The starting design is an antibody Fv set against a largely helical face of a DUF910 family protein from Brevibacillus. Every structure here is computed, and every binding outcome is inferred from those models rather than measured.

Target: MSDRNTFHLPEFLRRFQIMIYTGDPLGDWLMIEDEIRDLLTSKVIDKEEFSLAMKEIDKRKRMYADETQ

Starting design: VH: QVQLQESGPGLVKPSETLSLTCTVSGYVNISWISINWIRQPFGKGLEWMGYILGGKNPYFNPSLKNRVTISRDTSKNQFSLKLSSVTAADTAVYYCARSLWGSGLKYWGQGTTVTVSS VL: DIQMTQSPSSLSASVGDRVTITCRASQDINSFINWYQQKPGKAPKLLIYYADKLYSGVPSRFSGSGSGTDYTFTISSLQPEDIATYFCQQVLLYPFTFGGGTKLEIK

Co-folded model of the target and the binder:
């Protein structure tokens, strides 16, 4: 948590070579979330890194979702 | 607006396969929708059964001991649940549900009751 | 699997009371917990995500808190329409297990 202000989702994704682009941005984010949870399951990342990544992805998903509730 | 509806037979005999369909409406493109299956025996708690996202392989609750199959029919905006070798313990209300942010299950079908009885 | 132990299993309170429900996870879930309300004969309704964030349209009398393994759901002033069963769910790791539920009744 000490590096929360320096977390950069694009750099994080590049570090783990997560490159997903299908032309559907919301679908792409959902698939990226699954990849990141696999990293947590395999203990490649810790819970704090997982939390930072998932929360940043949620912000990005809101830009493409029809539903604001 | 997004709507989910479960359908299938209400009565299934022991040892047979339970088969349910979740129909998604109100969506333009469902190729990348995630669907969870949850069940609830009468007067009891909720059990997460599994999850499927797009064309990826589904995830299953290990407690169901490989009896569960979850799939998608891309031509009909439908998702399917199959549960093999059912017993009376599989009698429950079955729901399909879609997650949103926080992995929260925002959208639920009305549920369908399946009774396993000889 | 991460087990979720929810307590109490049932609770009776008066309109206006403060109601508290707890969930304990079998391991640290880092606030990856959601709370649901289920009225009889209906599907559950999502109220809270990430332990303490209210979902859009949810009344402010509902709140969540906690960290690590111990989480709390609170209704600050119970209303008649809050009669329901409440469930927690961890969403850190598959399978996304639910707590056993708390049936809330009005005296």
């Amino acid at each position: 948590m000490s590096d929360r202000n320096t977390f950069h989702l694009p750099e994080f994704l590049r570090r783990f070579q997560i490159m997903i682009y299908t032309g559907d941005p919301l679908g792409d984010w959902l698939m990226i979330e699954d990849e990141i949870r696999d990293l947590l399951t395999s203990k490649v990342i810790d819970k704090e890194e997982f939390s930072l990544a998932m929360k940043e992805i949620d912000k990005r998903k809101r830009m493409y979702a029809d539903e604001t509730q | 607006q997004v709507q989910l509806q479960e359908s299938g037979p209400g009565l299934v005999k022991p040892s047979e396969t339970l088969s349910l369909t979740c129909t998604v409406s109100g969506y333009v493109n469902i190729s990348w929708i995630s669907i969870n299956w949850i069940r609830q025996p009468f007067g009891k708690g909720l059990e997460w059964m599994g999850y499927i996202l797009g064309g990826k392989n589904p995830y299953f609750n290990p407690s169901l001991k490989n009896r569960v199959t979850i799939s998608r029919d891309t031509s009909k905006n439908q998702f399917s649940l199959k549960l093999s070798s059912v017993t009376a313990a599989d009698t429950a209300v079955y729901y399909c549900a879609r997650s949103l942010w926080g992995s929260g299950l925002k959208y639920w079908g009305q549920g369908t009751t399946v009774t396993v009885s000889s | 699997d991460i087990q979720m132990t929810q307590s109490p299993s049932s609770l009776s309170a008066s309109v206006g009371d403060r109601v508290t429900i707890t969930c304990r996870a079998s391991q640290d879930i880092n606030s990856f917990i959601n709370w649901y309300q289920q009225k009889p004969g209906k599907a559950p309704k999502l109220l809270i995500y990430y332990a303490d964030k209210l979902y859009s349209g949810v009344p402010s009398r509902f709140s969540g808190s906690g960290s690590g393994t111990d989480y709390t759901f609170t209704i600050s002033s119970l209303q008649p329409e809050d009669i329901a069963t409440y469930f927690c769910q961890q969403v850190l790791l598959y399978p996304f297990t639910f707590g056993g539920g708390t049936k809330l009744e009005i005296k």

Numbering runs sequentially along each chain; binder residues are marked VH or VL, and all others are the target's. VH Tyr51, VH Lys56 and VH Tyr59 meet the acidic Asp34, Glu35 and Asp38, while CDR-H3 lies against Asp58, Arg62 and Ala65. The VL loops cover Arg37, Leu40, Lys47 and Phe50.

## Variant 1

After VH Leu100→Met and VL Phe32→Val, does the Fv bind more or less avidly?

Result: Less avidly, the prediction suggests. VL Phe32 rests against Phe50, Ser51 and Met54, whereas valine only grazes the first two. VH Met100 gains a backbone hydrogen bond to Lys61, so the missing ring seems the likelier cause.

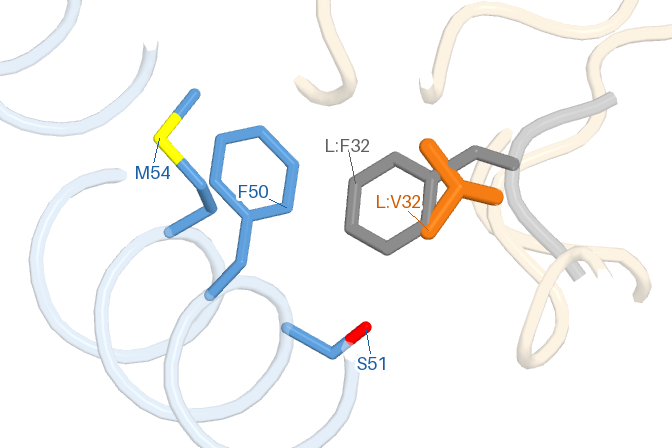
VL Phe32→Val, with the old side chain gray, the new one orange, and target Phe50, Ser51 and Met54 blue. The close-ups each come from a single predicted structure, whose polar contacts are dashed; only those that persist from model to model count as bonds in the text.

## Variant 2

Do VH Tyr51→Asp and VH Tyr59→Thr strengthen the hold on the target?

Result: No, predicted binding gets far weaker. The tyrosines hydrogen-bond to Asp34 and Asp38, respectively, but the variant cannot be placed reliably on the target. Shorter side chains may fail to reach, and the acidic patch probably repels an added aspartate.

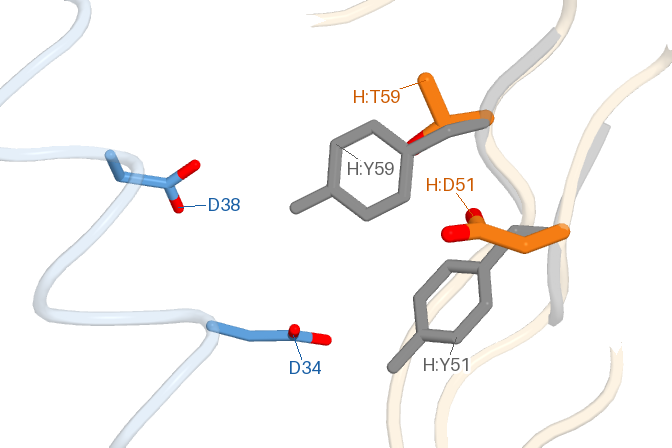
VH Tyr51→Asp and VH Tyr59→Thr, overlaid on the earlier pose beside Asp34 and Asp38.

## Variant 3

Do VH Tyr59→Arg and VH Gly102→Phe compromise recognition of the target?

Result: No, modelled recognition improves, and this becomes the running best. Arginine replaces a hydrogen bond to Asp38 with salt bridges to Asp34 and Asp38. Where glycine offers a backbone hydrogen bond to Asp58, phenylalanine lies across Met54, Lys55 and Asp58. Matched charge, added packing or both apparently outweigh the Asp58 contacts that VH Trp101 and VL Tyr50 lose.

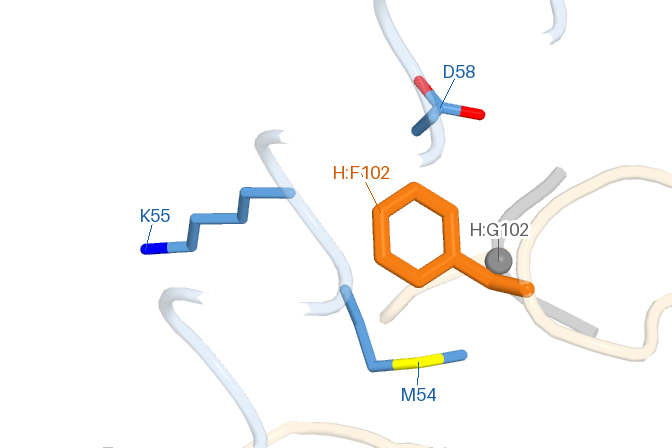
VH Gly102→Phe beside Met54, Lys55 and Asp58.

## Variant 4

After VH Trp101→Phe, is binding more or less avid?

Result: More avid, by prediction, so the substitution joins the running best. Both rings sit against Lys61, Arg62 and Ala65, leaving the gain unexplained by contacts. The smaller ring may simply fit more comfortably.

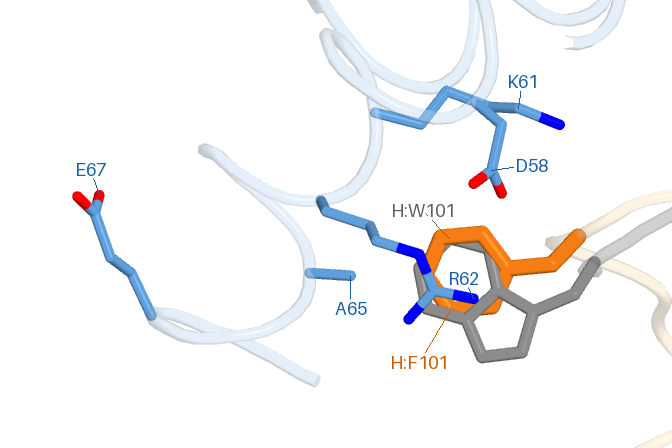
VH Trp101→Phe among Asp58, Lys61, Arg62, Ala65 and Glu67.

## Variant 5

Does VH Asn57→Arg strengthen the Fv's grip?

Result: No, computed binding stays roughly where it was, and the running best stands. Neither side chain touches the target consistently, so the added charge presumably finds no partner.

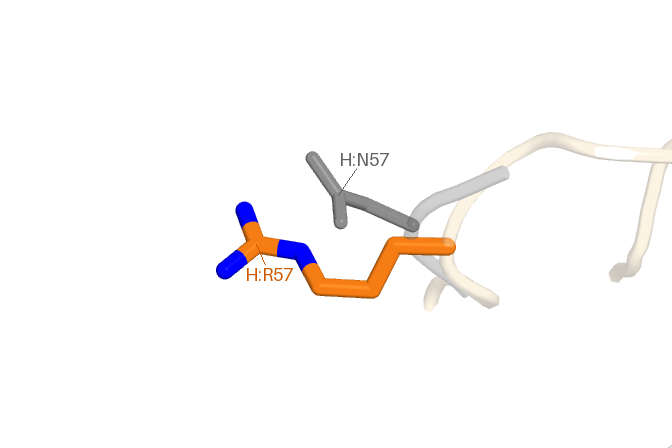
VH Asn57→Arg, with no target residue near enough to draw.

## Variant 6

Do VH Leu53→Phe and VL Tyr50→Gly compromise recognition?

Result: Yes, predicted recognition suffers, and neither is kept. VH Phe53 retains leucine's contacts with Leu30 and Met31 and adds Asp34. Glycine, however, gives up the tyrosine's packing against Lys55, and VH Phe102 loses Met54 and Lys55. VL Tyr50 may help seat that ring, though the two substitutions are not tested apart.

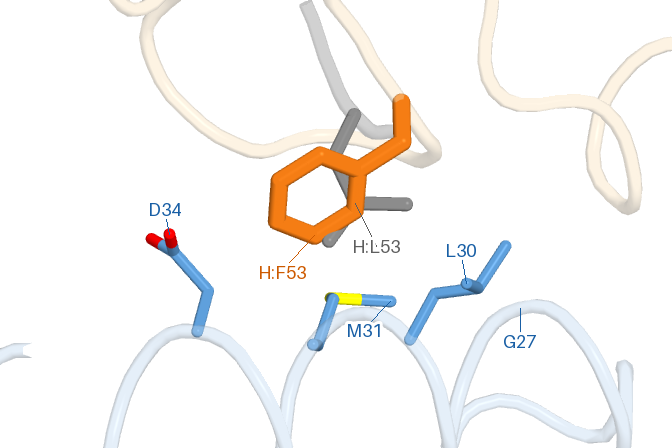
VH Leu53→Phe near Gly27, Leu30, Met31 and Asp34.

## Variant 7

After VH Leu100→Pro and VL Phe96→Asn, does the Fv bind more or less avidly?

Result: Far less avidly, as modelled, and both are dropped. Proline keeps the backbone hydrogen bond to Lys61 but trades Leu26 for Glu67. Asparagine loses the ring's contact with Arg37, and neighbouring VL residues let go of Thr41 and Asp34. Aromatic faces suit arginine, so that loss could matter, as could proline's constraint on CDR-H3.

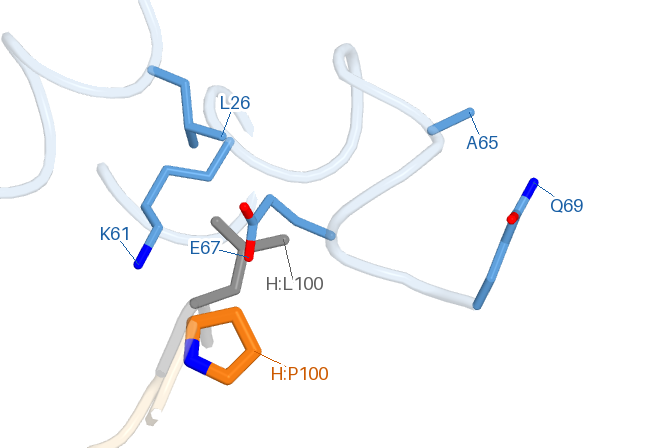
VH Leu100→Pro with Leu26, Lys61, Ala65, Glu67 and Gln69.

## Variant 8

Do VH Phe102→Leu and VH Tyr107→Arg tighten the hold?

Result: No, expected binding is about the same, so the running best stays. Leucine still covers Met54 and Asp58, though not Lys55, suggesting that another sizeable hydrophobic group can serve. At VH 107, the hydrogen bond moves from the backbone of Gln69 to that of Thr68.

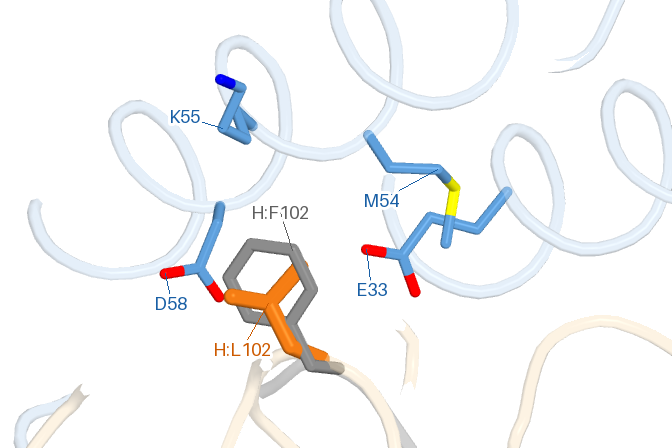
VH Phe102→Leu beside Glu33, Met54, Lys55 and Asp58.

## Variant 9

Do VH Leu100→Ile and VL Asp28→Ser impair recognition?

Result: No, recognition is predicted to be unaffected; neither is carried forward. Isoleucine loses Leu26 but keeps the hydrogen bond to Lys61, and serine keeps the one to Lys47. Both bonds use the binder's backbone, which may explain the tolerance.

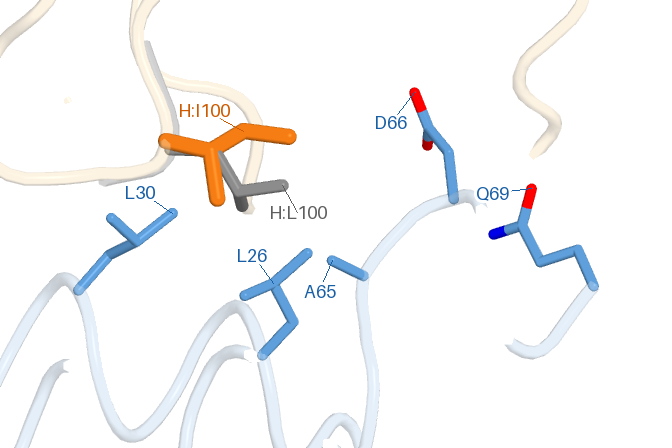
VH Leu100→Ile near Leu26, Leu30, Ala65, Asp66 and Gln69.

## Variant 10

After VH Leu100→Met and VH Tyr107→Thr, is binding more or less avid?

Result: Apparently neither; modelled binding looks unchanged, and the running best holds. Methionine preserves leucine's contacts with Leu26 and Lys61, while threonine forfeits a seemingly dispensable hydrogen bond to the Gln69 backbone. Tolerance of methionine here points further toward VL Phe32→Val as the problem in variant 1.

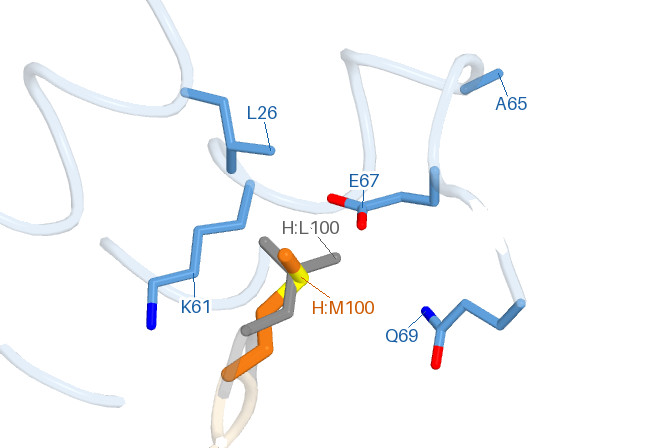
VH Leu100→Met with Leu26, Lys61, Ala65, Glu67 and Gln69.

## Variant 11

Do VH Leu100→Tyr and VL Leu92→Pro strengthen binding?

Result: No, computed binding is much weaker, and both are discarded. No dependable placement emerges, so only the old contacts offer clues. VL Leu92 nestles against Leu40, Lys47 and Phe50, and its backbone hydrogen-bonds to Arg37. Proline could distort that arrangement, or tyrosine could be too bulky near Leu26.

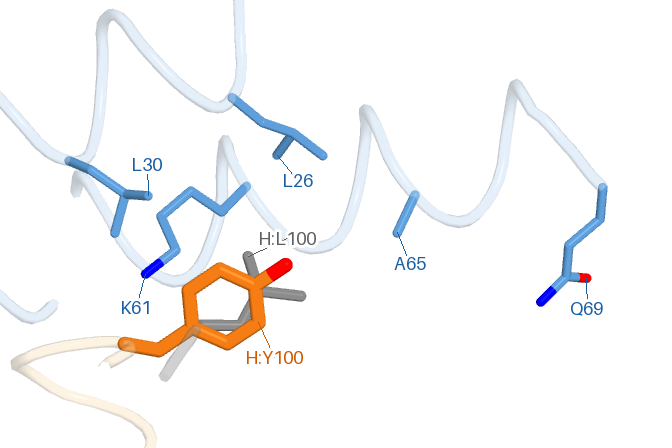
VH Leu100→Tyr with Leu26, Leu30, Lys61, Ala65 and Gln69.

## Variant 12

Do VH Val28→Ser and VH Trp32→Tyr compromise recognition?

Result: No, predicted recognition stays level, and the running best is unchanged. Neither residue at VH 28 engages the target steadily. Tryptophan spans Thr22, Asp24, Gly27 and Met31, whereas tyrosine reaches only Asp24. That packing may count for little, or a hydrogen bond gained between VH Tyr51 and Asp34 may compensate.

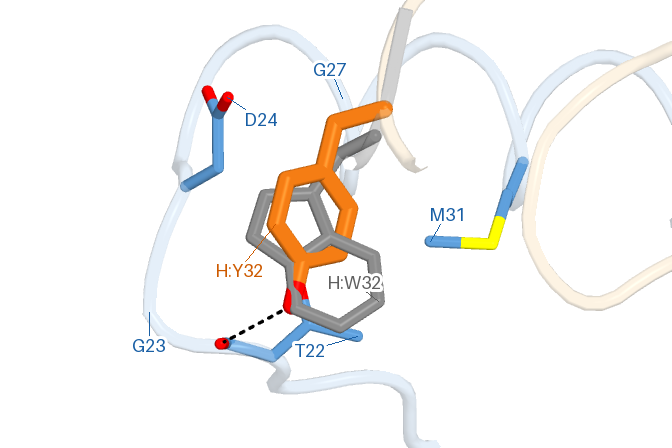
VH Trp32→Tyr beside Thr22, Gly23, Asp24, Gly27 and Met31.

## Variant 13

After VH Arg59→Lys and VL Asn30→Val, does the Fv bind more or less avidly?

Result: More avidly, in the model, making this the running best. Lysine keeps the salt bridges to Asp34 and Asp38. Valine stays against Lys47 but lacks asparagine's hydrogen bond to its backbone. Neither change obviously explains the gain, which may reflect new packing elsewhere: VH Phe101 against Asp66 and Glu67, and VH Tyr107 against Gln69.

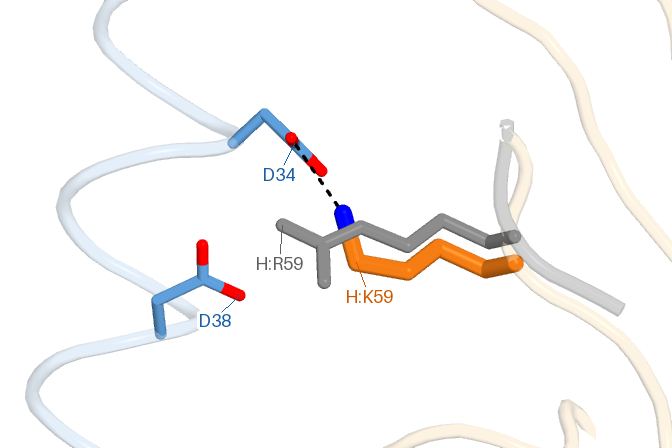
VH Arg59→Lys facing Asp34 and Asp38.

## Variant 14

Do VL Tyr55→Ser and VL Tyr94→Phe strengthen the hold?

Result: No, predicted binding stays roughly where it was, and neither is adopted. Serine only brushes Glu67, where tyrosine makes close contact. Phenylalanine remains against Arg37 but has no hydroxyl for Asp34. VH Lys56 also loses its salt bridges to Asp34 and Glu35, and VH Lys59 its bridge to Asp34, suggesting this polar network has slack.

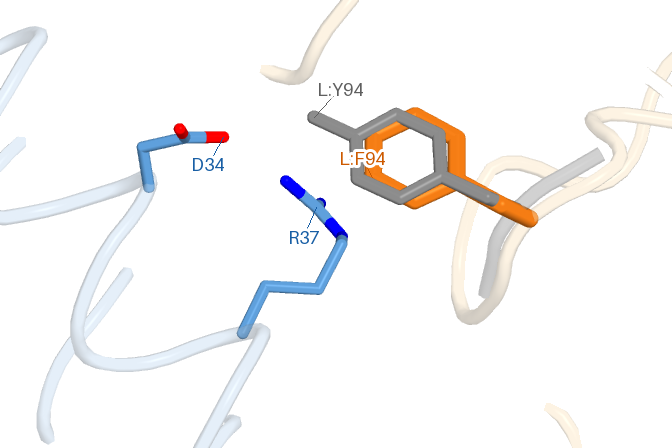
VL Tyr94→Phe beside Asp34 and Arg37.

## Variant 15

Do VH Lys56→Tyr and VL Ser56→His compromise recognition?

Result: No, computed recognition is essentially unaffected, and the running best stands. Histidine keeps serine's packing and backbone hydrogen bond with Glu67. Tyrosine abandons lysine's contact with Met31 and its salt bridges to Asp34 and Glu35, so those bridges again look expendable.

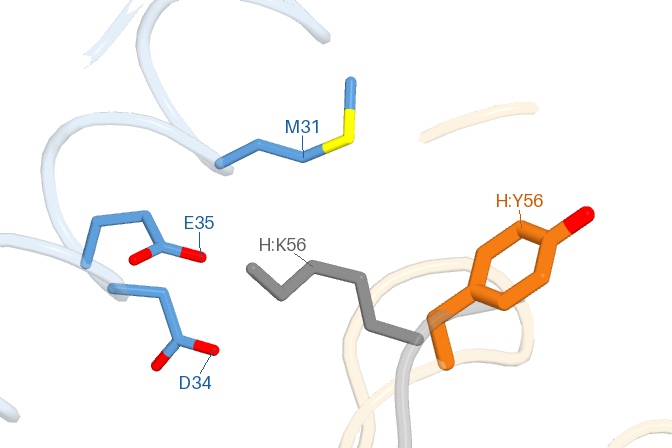
VH Lys56→Tyr near Met31, Asp34 and Glu35.

## What does this target want?

The overall best is variant 13, predicted to bind far better than the start. It carries VH Tyr59→Lys, VH Trp101→Phe, VH Gly102→Phe and VL Asn30→Val.

Final design: VH: QVQLQESGPGLVKPSETLSLTCTVSGYVNISWISINWIRQPFGKGLEWMGYILGGKNPKFNPSLKNRVTISRDTSKNQFSLKLSSVTAADTAVYYCARSLFFSGLKYWGQGTTVTVSS VL: DIQMTQSPSSLSASVGDRVTITCRASQDIVSFINWYQQKPGKAPKLLIYYADKLYSGVPSRFSGSGSGTDYTFTISSLQPEDIATYFCQQVLLYPFTFGGGTKLEIK

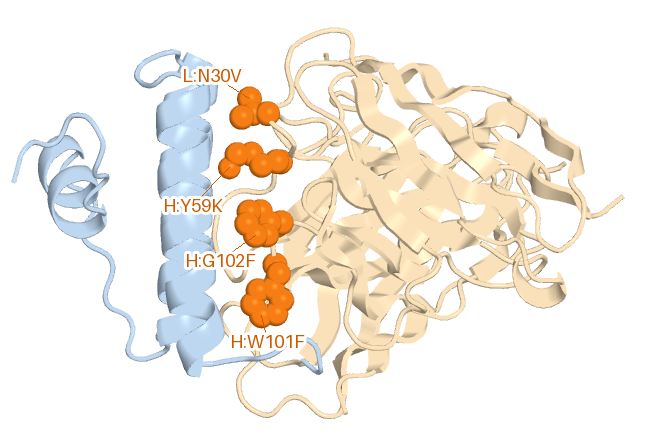
The final complex, with the target pale blue, the binder pale orange and side chains that differ from the start as orange spheres.

The predictions favor lysine or arginine at VH 59, facing Asp34 and Asp38, and phenylalanine or leucine at VH 102, beside Asp58. At VH 101 they prefer phenylalanine to tryptophan, the only gain traced to a single substitution. VH 100 accepts leucine, isoleucine or methionine, and VL 30 accepts valine against Lys47.

They also favor keeping the large VL side chains that meet the helices: VL Phe32 and VL Leu92 around Phe50, VL Tyr50 on Lys55, and VL Phe96 on Arg37. Changes at VH 107, VL 55 and VL 56, near the target's tail, appear to matter little.

The warnings all come from paired substitutions, so individual blame is uncertain. The predictions argue against shrinking those VL rings, putting proline at VL 92, putting proline or tyrosine at VH 100, and facing the acidic patch with short or negatively charged side chains at VH 51 and VH 59.